# Designing a minibinder for an Echinicola molybdate transporter ATPase

The target is the ATPase component of an ABC-type molybdate transport system from Echinicola, possibly just one domain of it.

Target sequence: MNKFTGHIKDINSSDQMSLVTIQLQGDVAIQSLVIDTPTTAPYLQKGSPIEVLFKETEVLIGTSVPKNWSIENNIAGHIVAIKPGKLLSRLRIETASGVLVALISTESLTSLALALDMAVVAAIKTNEVMLSPL

Starting binder: SNLTPEEREKVEIMFDIAFSQVSNLYIYHKAEAQGIKEPTLAEEQAIVSPAKLESIREKLRAEYIAAGGRISEAEMMAKFTAYAQ

The predicted pose of the binder on its target:
């Protein structure tokens, strides 16, 4: 599980859902889609401290951000560790907000020729990003 | 509940997202309380078995739809916690 601490920078609510922007360390922002609003969840306020969580299995790794693509969270970093397995490989990515972990297929590791010190982008869908009030 | 088919579909999508987040947070926080920072799949399933998780999902889905999607994440977490015990 990836876990980062930040604060709520912005909230855009419609119906019973909110798209929440969280400011992390290192000028990194991440968006989370939650099924709450400021009315139903008092912690949904600008400036509120928050933990951000997302699964290692939900992190996509690319060598660049595609020009036209639907994933809003794209975090730049570089590979600092690779733990290869037969089917799954774990990557540790140094980012401006700290170390991010991705669990990807070993086939993807090989086909993308991912290696130590390589610049990469970690992508996460907004609905896979969870919020935990502090 | 007296949801239209369109309202029912929206409420079910909202439930799927909210339940996924609540269940993952529950399992993570339980693992952390046991001193497990990075639980394996087996350790996650030991906290809530797949059969138990599906049973909880069915109960909460019915309640969520009956409430017209008007259950907060905090309330869903409390209900999940009660059913997981």
């Amino acid at each position: 599980m990836n876990k980062f601490t930040g604060h709520i920078k912005d909230i855009n609510s419609s119906d019973q859902m909110s798209l929440v922007t969280i400011q992390l360390q290192g000028d990194v922002a991440i968006q989370s889609l939650v099924i709450d609003t400021p009315t139903t969840a008092p912690y949904l306020q600008k400036g509120s401290p928050i933990e951000v969580l997302f699964k290692e299995t939900e992190v996509l790794i690319g060598t660049s951000v595609p020009k036209n693509w639907s994933i809003e969270n794209n975090i730049a970093g570089h590979i600092v560790a690779i733990k290869p397995g037969k089917l799954l490989s774990r990557l540790r990515i140094e980012t401006a907000s700290g170390v991010l972990v991705a669990l990807i297929s070993t086939e993807s590791l090989t086909s993308l020729a991912l290696a130590l010190d390589m610049a990469v982008v970690a992508a996460i869908k907004t609905n896979e990003v969870m919020l935990s009030p502090l | 509940s007296n949801l239209t088919p369109e309202e029912r579909e929206k409420v079910e999508i909202m439930f799927d997202i909210a339940f996924s987040q609540v269940s993952n947070l529950y399992i993570y926080h339980k693992a952390e309380a046991q001193g497990i920072k990075e639980p394996t799949l087996a350790e996650e399933q030991a906290i809530v078995s797949p059969a138990k998780l599906e049973s909880i999902r069915e109960k909460l889905r019915a309640e969520y739809i009956a409430a017209g999607g008007r259950i907060s994440e905090a309330e869903m977490m409390a209900k999940f916690t009660a059913y997981a015990q």

All structures and binding effects here are computed predictions, not measurements.

## The binder's first helix and its flanks

Q: Binder L25 rests against target M130. What does L25->M do?

A: It is predicted to impair binding. Methionine reaches target L53 as well as M130, but binder H29 loses its hydrogen bond to target S132. Leucine's branched shape may fit better.

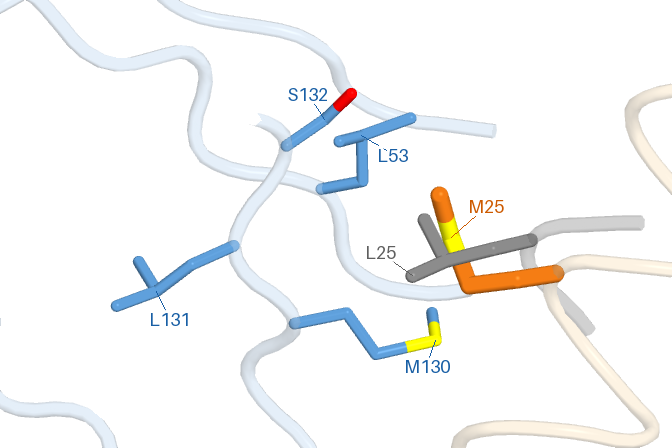
L25->M near target L53, M130 and S132, with the old side chain gray, the new one orange and target residues blue. In every panel, a dashed line is a polar contact in that particular model; the text counts only contacts that most of the models share.

Q: Binder M14 touches target Q16, M17 and I35, while A18, E32 and E73 meet target I35, K3 and D36, respectively. How does M14->A + A18->Q + E32->R + E73->D fare?

A: The result is a poorer predicted binder. Q18 adds a backbone hydrogen bond to target I35, but A14 touches only I35, and R32 turns the salt bridge with K3 into a meeting of positive charges. Either drawback could contribute.

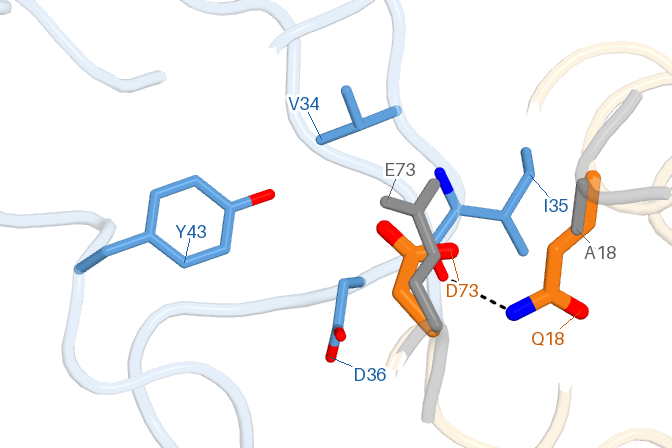
E73->D and A18->Q beside target V34, I35 and D36.

Q: Binder Y28 lies against target M1, K3 and L53 and hydrogen-bonds to K3. What about Y28->K?

A: The predicted loss is large. Lysine touches only M1, and the binder's H29 hydrogen bond disappears. A flexible, charged chain probably cannot cover this patch as the ring does.

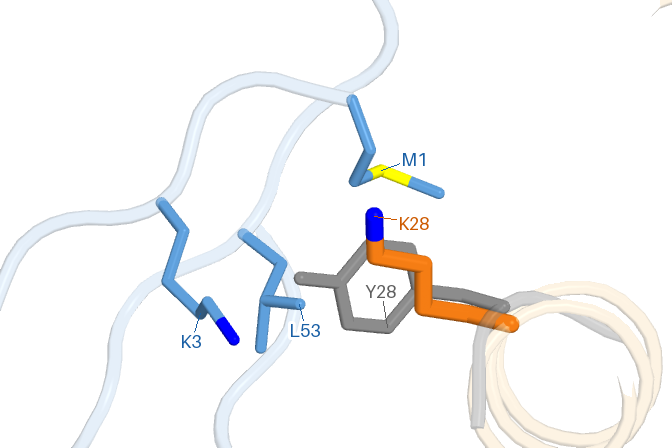
Y28->K with target M1, K3 and L53.

Q: Binder Q21 hydrogen-bonds to the backbone of target L33 and N127 and touches M130. What happens with Q21->M?

A: Predicted binding suffers. Methionine sits against N127 and M130 but lacks the amide that made those bonds, likely leaving backbone groups without partners.

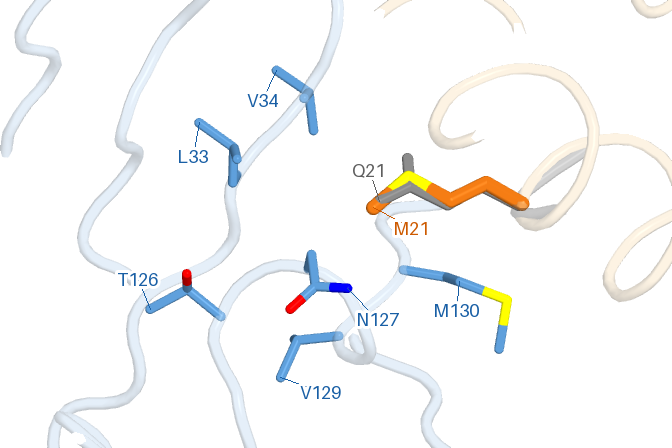
Q21->M among target L33, N127 and M130.

Q: Binder E73 touches target D36, a like charge, and bonds to it through the backbone. What does E73->F do?

A: Predicted binding hardly changes. Phenylalanine only grazes target I35 and D36, so relief from repulsion may be offset by lost contact.

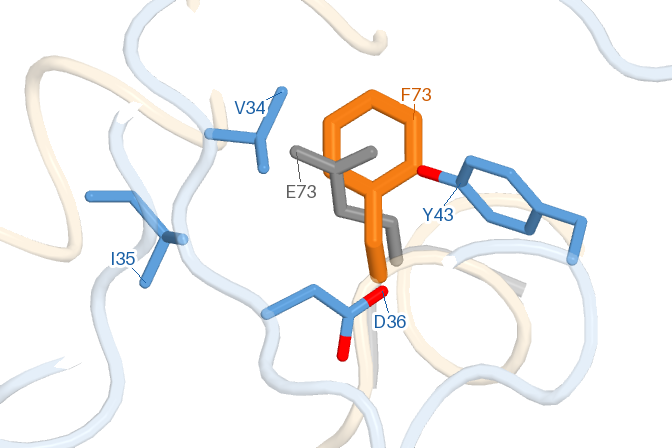
E73->F near target I35 and D36.

Q: Back at binder L25, against target M130, how does L25->Q fare?

A: It is a much poorer predicted binder, with no reliable placement on the target. A polar amide probably suits this greasy spot badly.

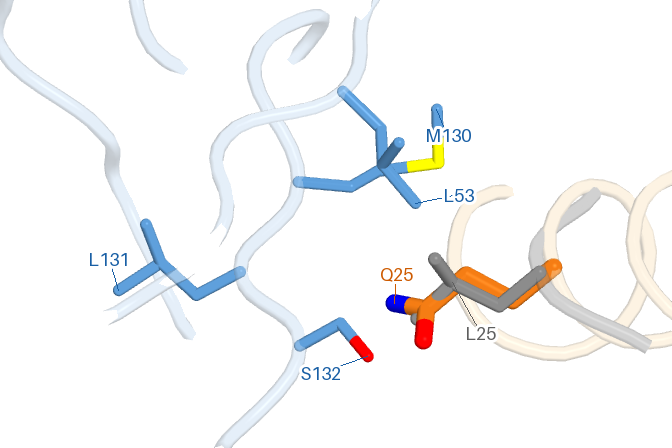
L25->Q with target L53 and M130.

## Along the helix toward target E58 and E128

Q: Binder S20 has no consistent contact with the target. What comes of S20->K?

A: A predicted gain, and this becomes the working design. Lysine forms salt bridges with target E58 and E128, while binder E44 pairs with target K55. The long, positive side chain appears to reach acids that serine could not.

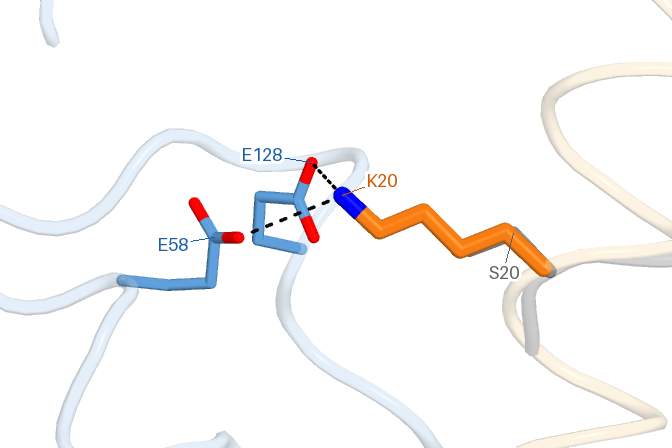
S20->K with target E58 and E128.

Q: Binder I17 now touches target I35 and N127. What about I17->F?

A: It is predicted to impair binding severely. The ring keeps both neighbours, but binder K20 loses its bridge to target E58, and binder M14 leaves target M17. The extra bulk may shift the helix.

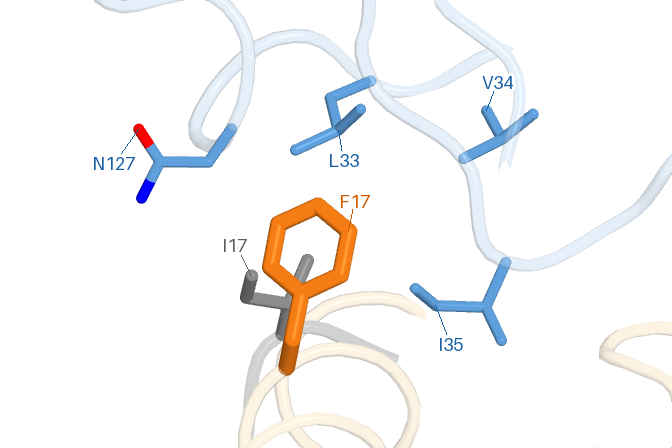
I17->F beside target I35 and N127.

Q: Binder N24 leans on target M130. What does N24->G do?

A: This round brings a predicted loss. Glycine scarcely reaches M130, and its flexibility may also loosen the helix.

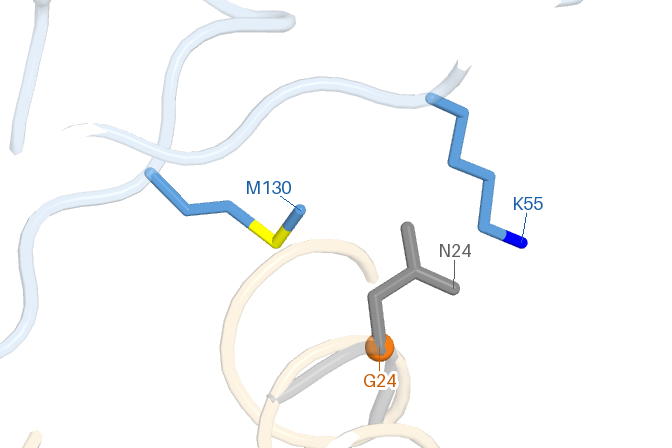
N24->G near target K55 and M130.

## The helix face and the loop near target Q16

Q: Binder L25 meets target M130, Y28 covers target M1, K3 and L53, E32 pairs with K3, and G69's backbone bonds to target Q16. How does L25->F + Y28->S + E32->R + G69->A fare?

A: The predicted loss is large, and no dependable bound arrangement emerges. Removing the tyrosine ring and reversing a charge are plausible causes, but the substitutions cannot be separated.

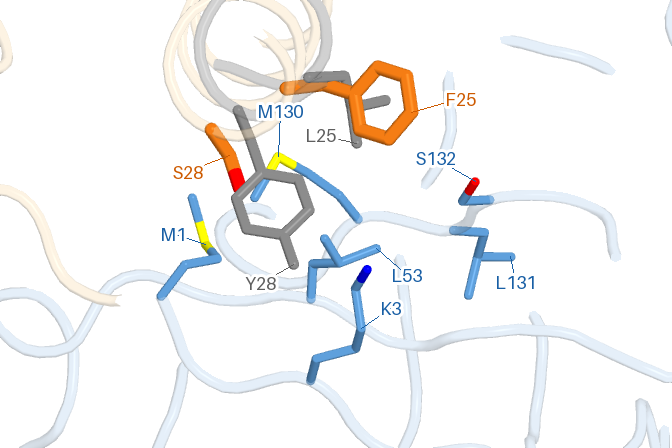
L25->F and Y28->S with target M1, K3, L53 and M130.

Q: Binder G69 has that backbone hydrogen bond to target Q16. What happens with G69->H?

A: It is predicted to improve binding and joins the working design. Histidine itself makes no lasting target contact. Instead, binder R70 settles against target Q16, and binder I71 bonds to Q16 through its backbone and touches target I35. Replacing glycine probably reshapes the loop.

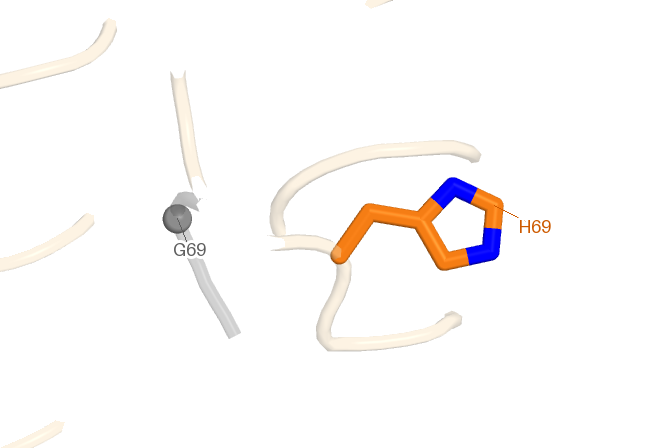
G69->H, with the old binder laid onto the new pose and no target residue close enough to draw.

Q: Binder Q21 bonds to the target backbone, R70 touches target Q16, S72 meets target D36 and T40, and E73 now lies along target V34 to D36. What about Q21->P + R70->K + S72->D + E73->R?

A: This is a far poorer predicted binder. R73 gains a salt bridge to D36, but D72 loses serine's hydrogen bond to it. P21 drops glutamine's bonds and may distort the helix, though the blame could be shared.

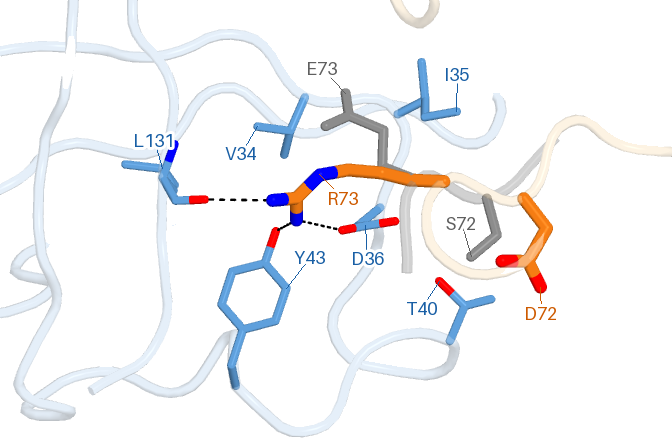
E73->R and S72->D near target I35, D36 and T40.

Q: Binder I17 touches target I35, Y28 covers target M1, K3 and L53, E44 brushes target K55, and R70 meets target Q16. What comes of I17->Y + Y28->Q + E44->V + R70->L?

A: Predicted binding falls sharply. Y17 bonds to target L33's backbone, but Q28 retains only M1, and binder K20 loses target E58. This echoes the single substitutions at 17 and 28 without isolating either.

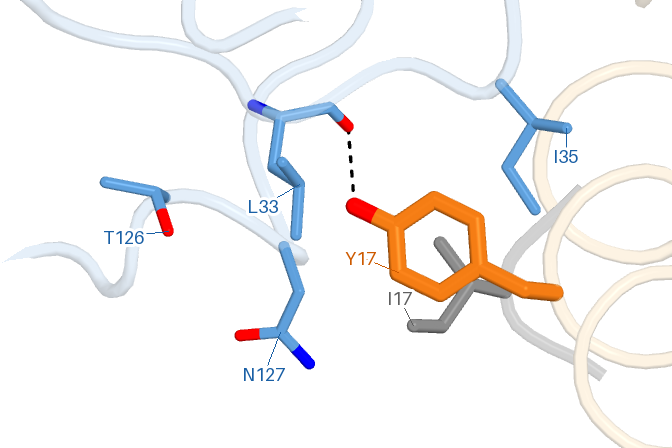
I17->Y among target L33, I35 and N127.

Q: Binder I71 touches target I35 and bonds to target Q16 through its backbone. What does I71->L do?

A: It is predicted to impair binding. Leucine holds neither contact, and binder S72 loses its bond to target D36. Isoleucine's branching near the backbone may help set the loop's shape.

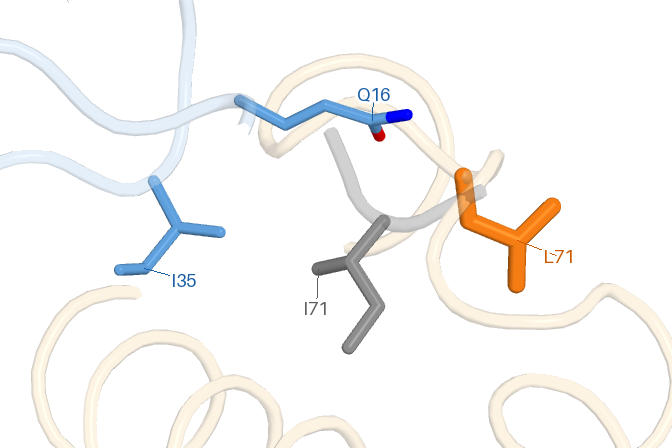
I71->L with target Q16 and I35.

## Around target V34, I35 and D36

Q: Binder Q21 bonds to the backbone of target L33 and N127, L25 touches target M130, E44 brushes target K55, and E73 follows target V34 to D36. How does Q21->E + L25->I + E44->Q + E73->Q fare?

A: The outcome is a large predicted loss. I25 still touches M130 and Q73 keeps its hydrogen bonds, but E21 loses glutamine's. A carboxylate cannot donate hydrogen bonds, making it a plausible contributor.

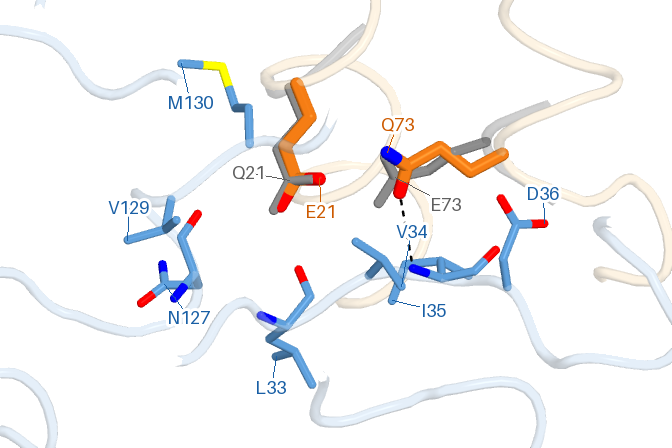
E73->Q and Q21->E near target L33, I35, D36 and N127.

Q: Binder E73 touches target V34 and I35 and hydrogen-bonds to I35 and D36. What about E73->Q alone?

A: Predicted binding is essentially unchanged, so the working design keeps E73. Glutamine preserves the hydrogen bonds, suggesting that the charge matters little and that the previous loss involves the other substitutions.

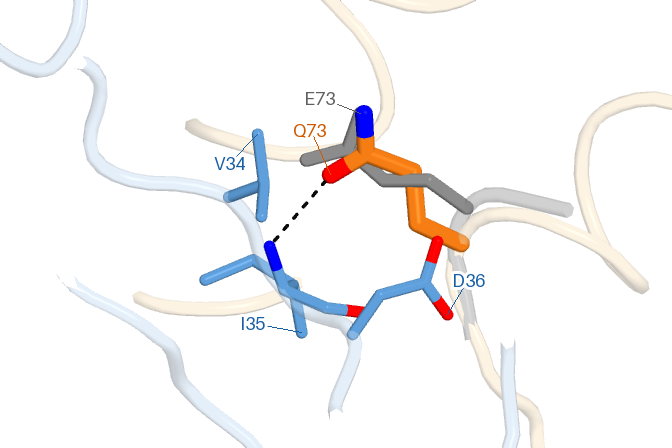
E73->Q beside target V34, I35 and D36.

Q: Binder F15 and A67 have no regular target contacts, R70 touches target Q16, and E73 lies along target V34 to D36. What comes of F15->L + A67->S + R70->K + E73->Q?

A: The combination is a better predicted binder and becomes the working design. L15 and S67 stay off the target, K70 only skims Q16, and Q73 keeps glutamate's contacts. Binder K20 regains close contact with target E128. The contacts do not clearly explain the gain, and E73->Q alone was neutral.

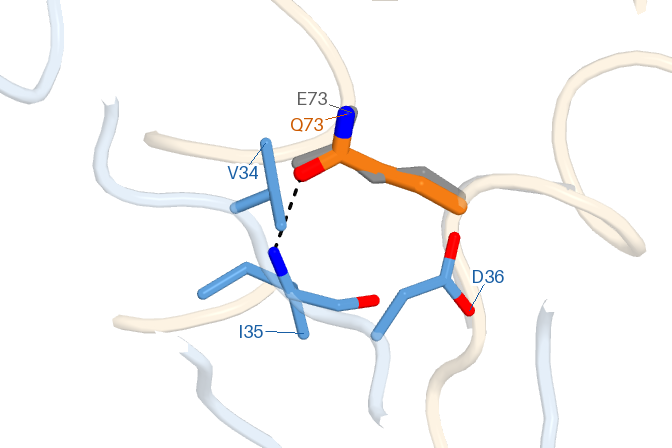
E73->Q, from the combined round, with target V34, I35 and D36.

## What this target wants

The best design carries F15->L + S20->K + A67->S + G69->H + R70->K + E73->Q. It is a much better predicted binder than the start, with a confidently modelled interface.

Final binder: SNLTPEEREKVEIMLDIAFKQVSNLYIYHKAEAQGIKEPTLAEEQAIVSPAKLESIREKLRAEYIASGHKISQAEMMAKFTAYAQ

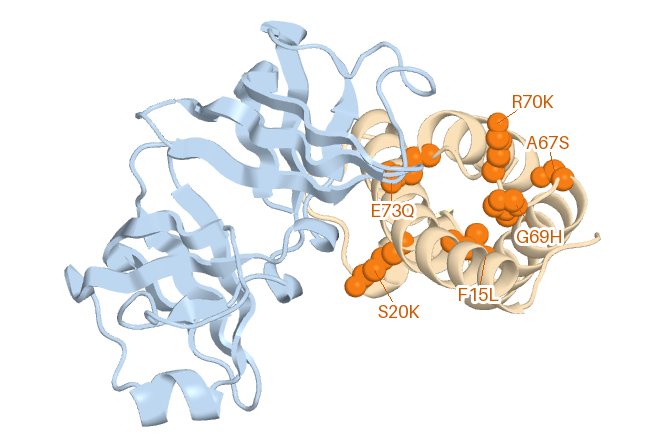
The final complex, with the target pale blue, the binder pale orange and side chains that differ from the start as orange spheres.

Along the binder's first helix, the predictions favor isoleucine at 17 against target I35, lysine at 20 for target E58 and E128, and glutamine at 21 to bond with the target backbone. Binder N24 and L25 cover target M130, and the ring of Y28 spans target M1, K3 and L53. Acidic binder E32 complements K3, though it was never changed alone.

In the binder's loop, they favor histidine over glycine at 69 and isoleucine at 71, letting positions 71 to 74 engage target Q16, I35 and D36, largely through backbone hydrogen bonds. Position 73 accepts glutamate or glutamine.

They disfavor aromatic bulk at binder position 17, losing the amide at 21, glycine at 24 and removing the ring at 28. Even conservative swaps, methionine at 25 or leucine at 71, weaken predicted binding.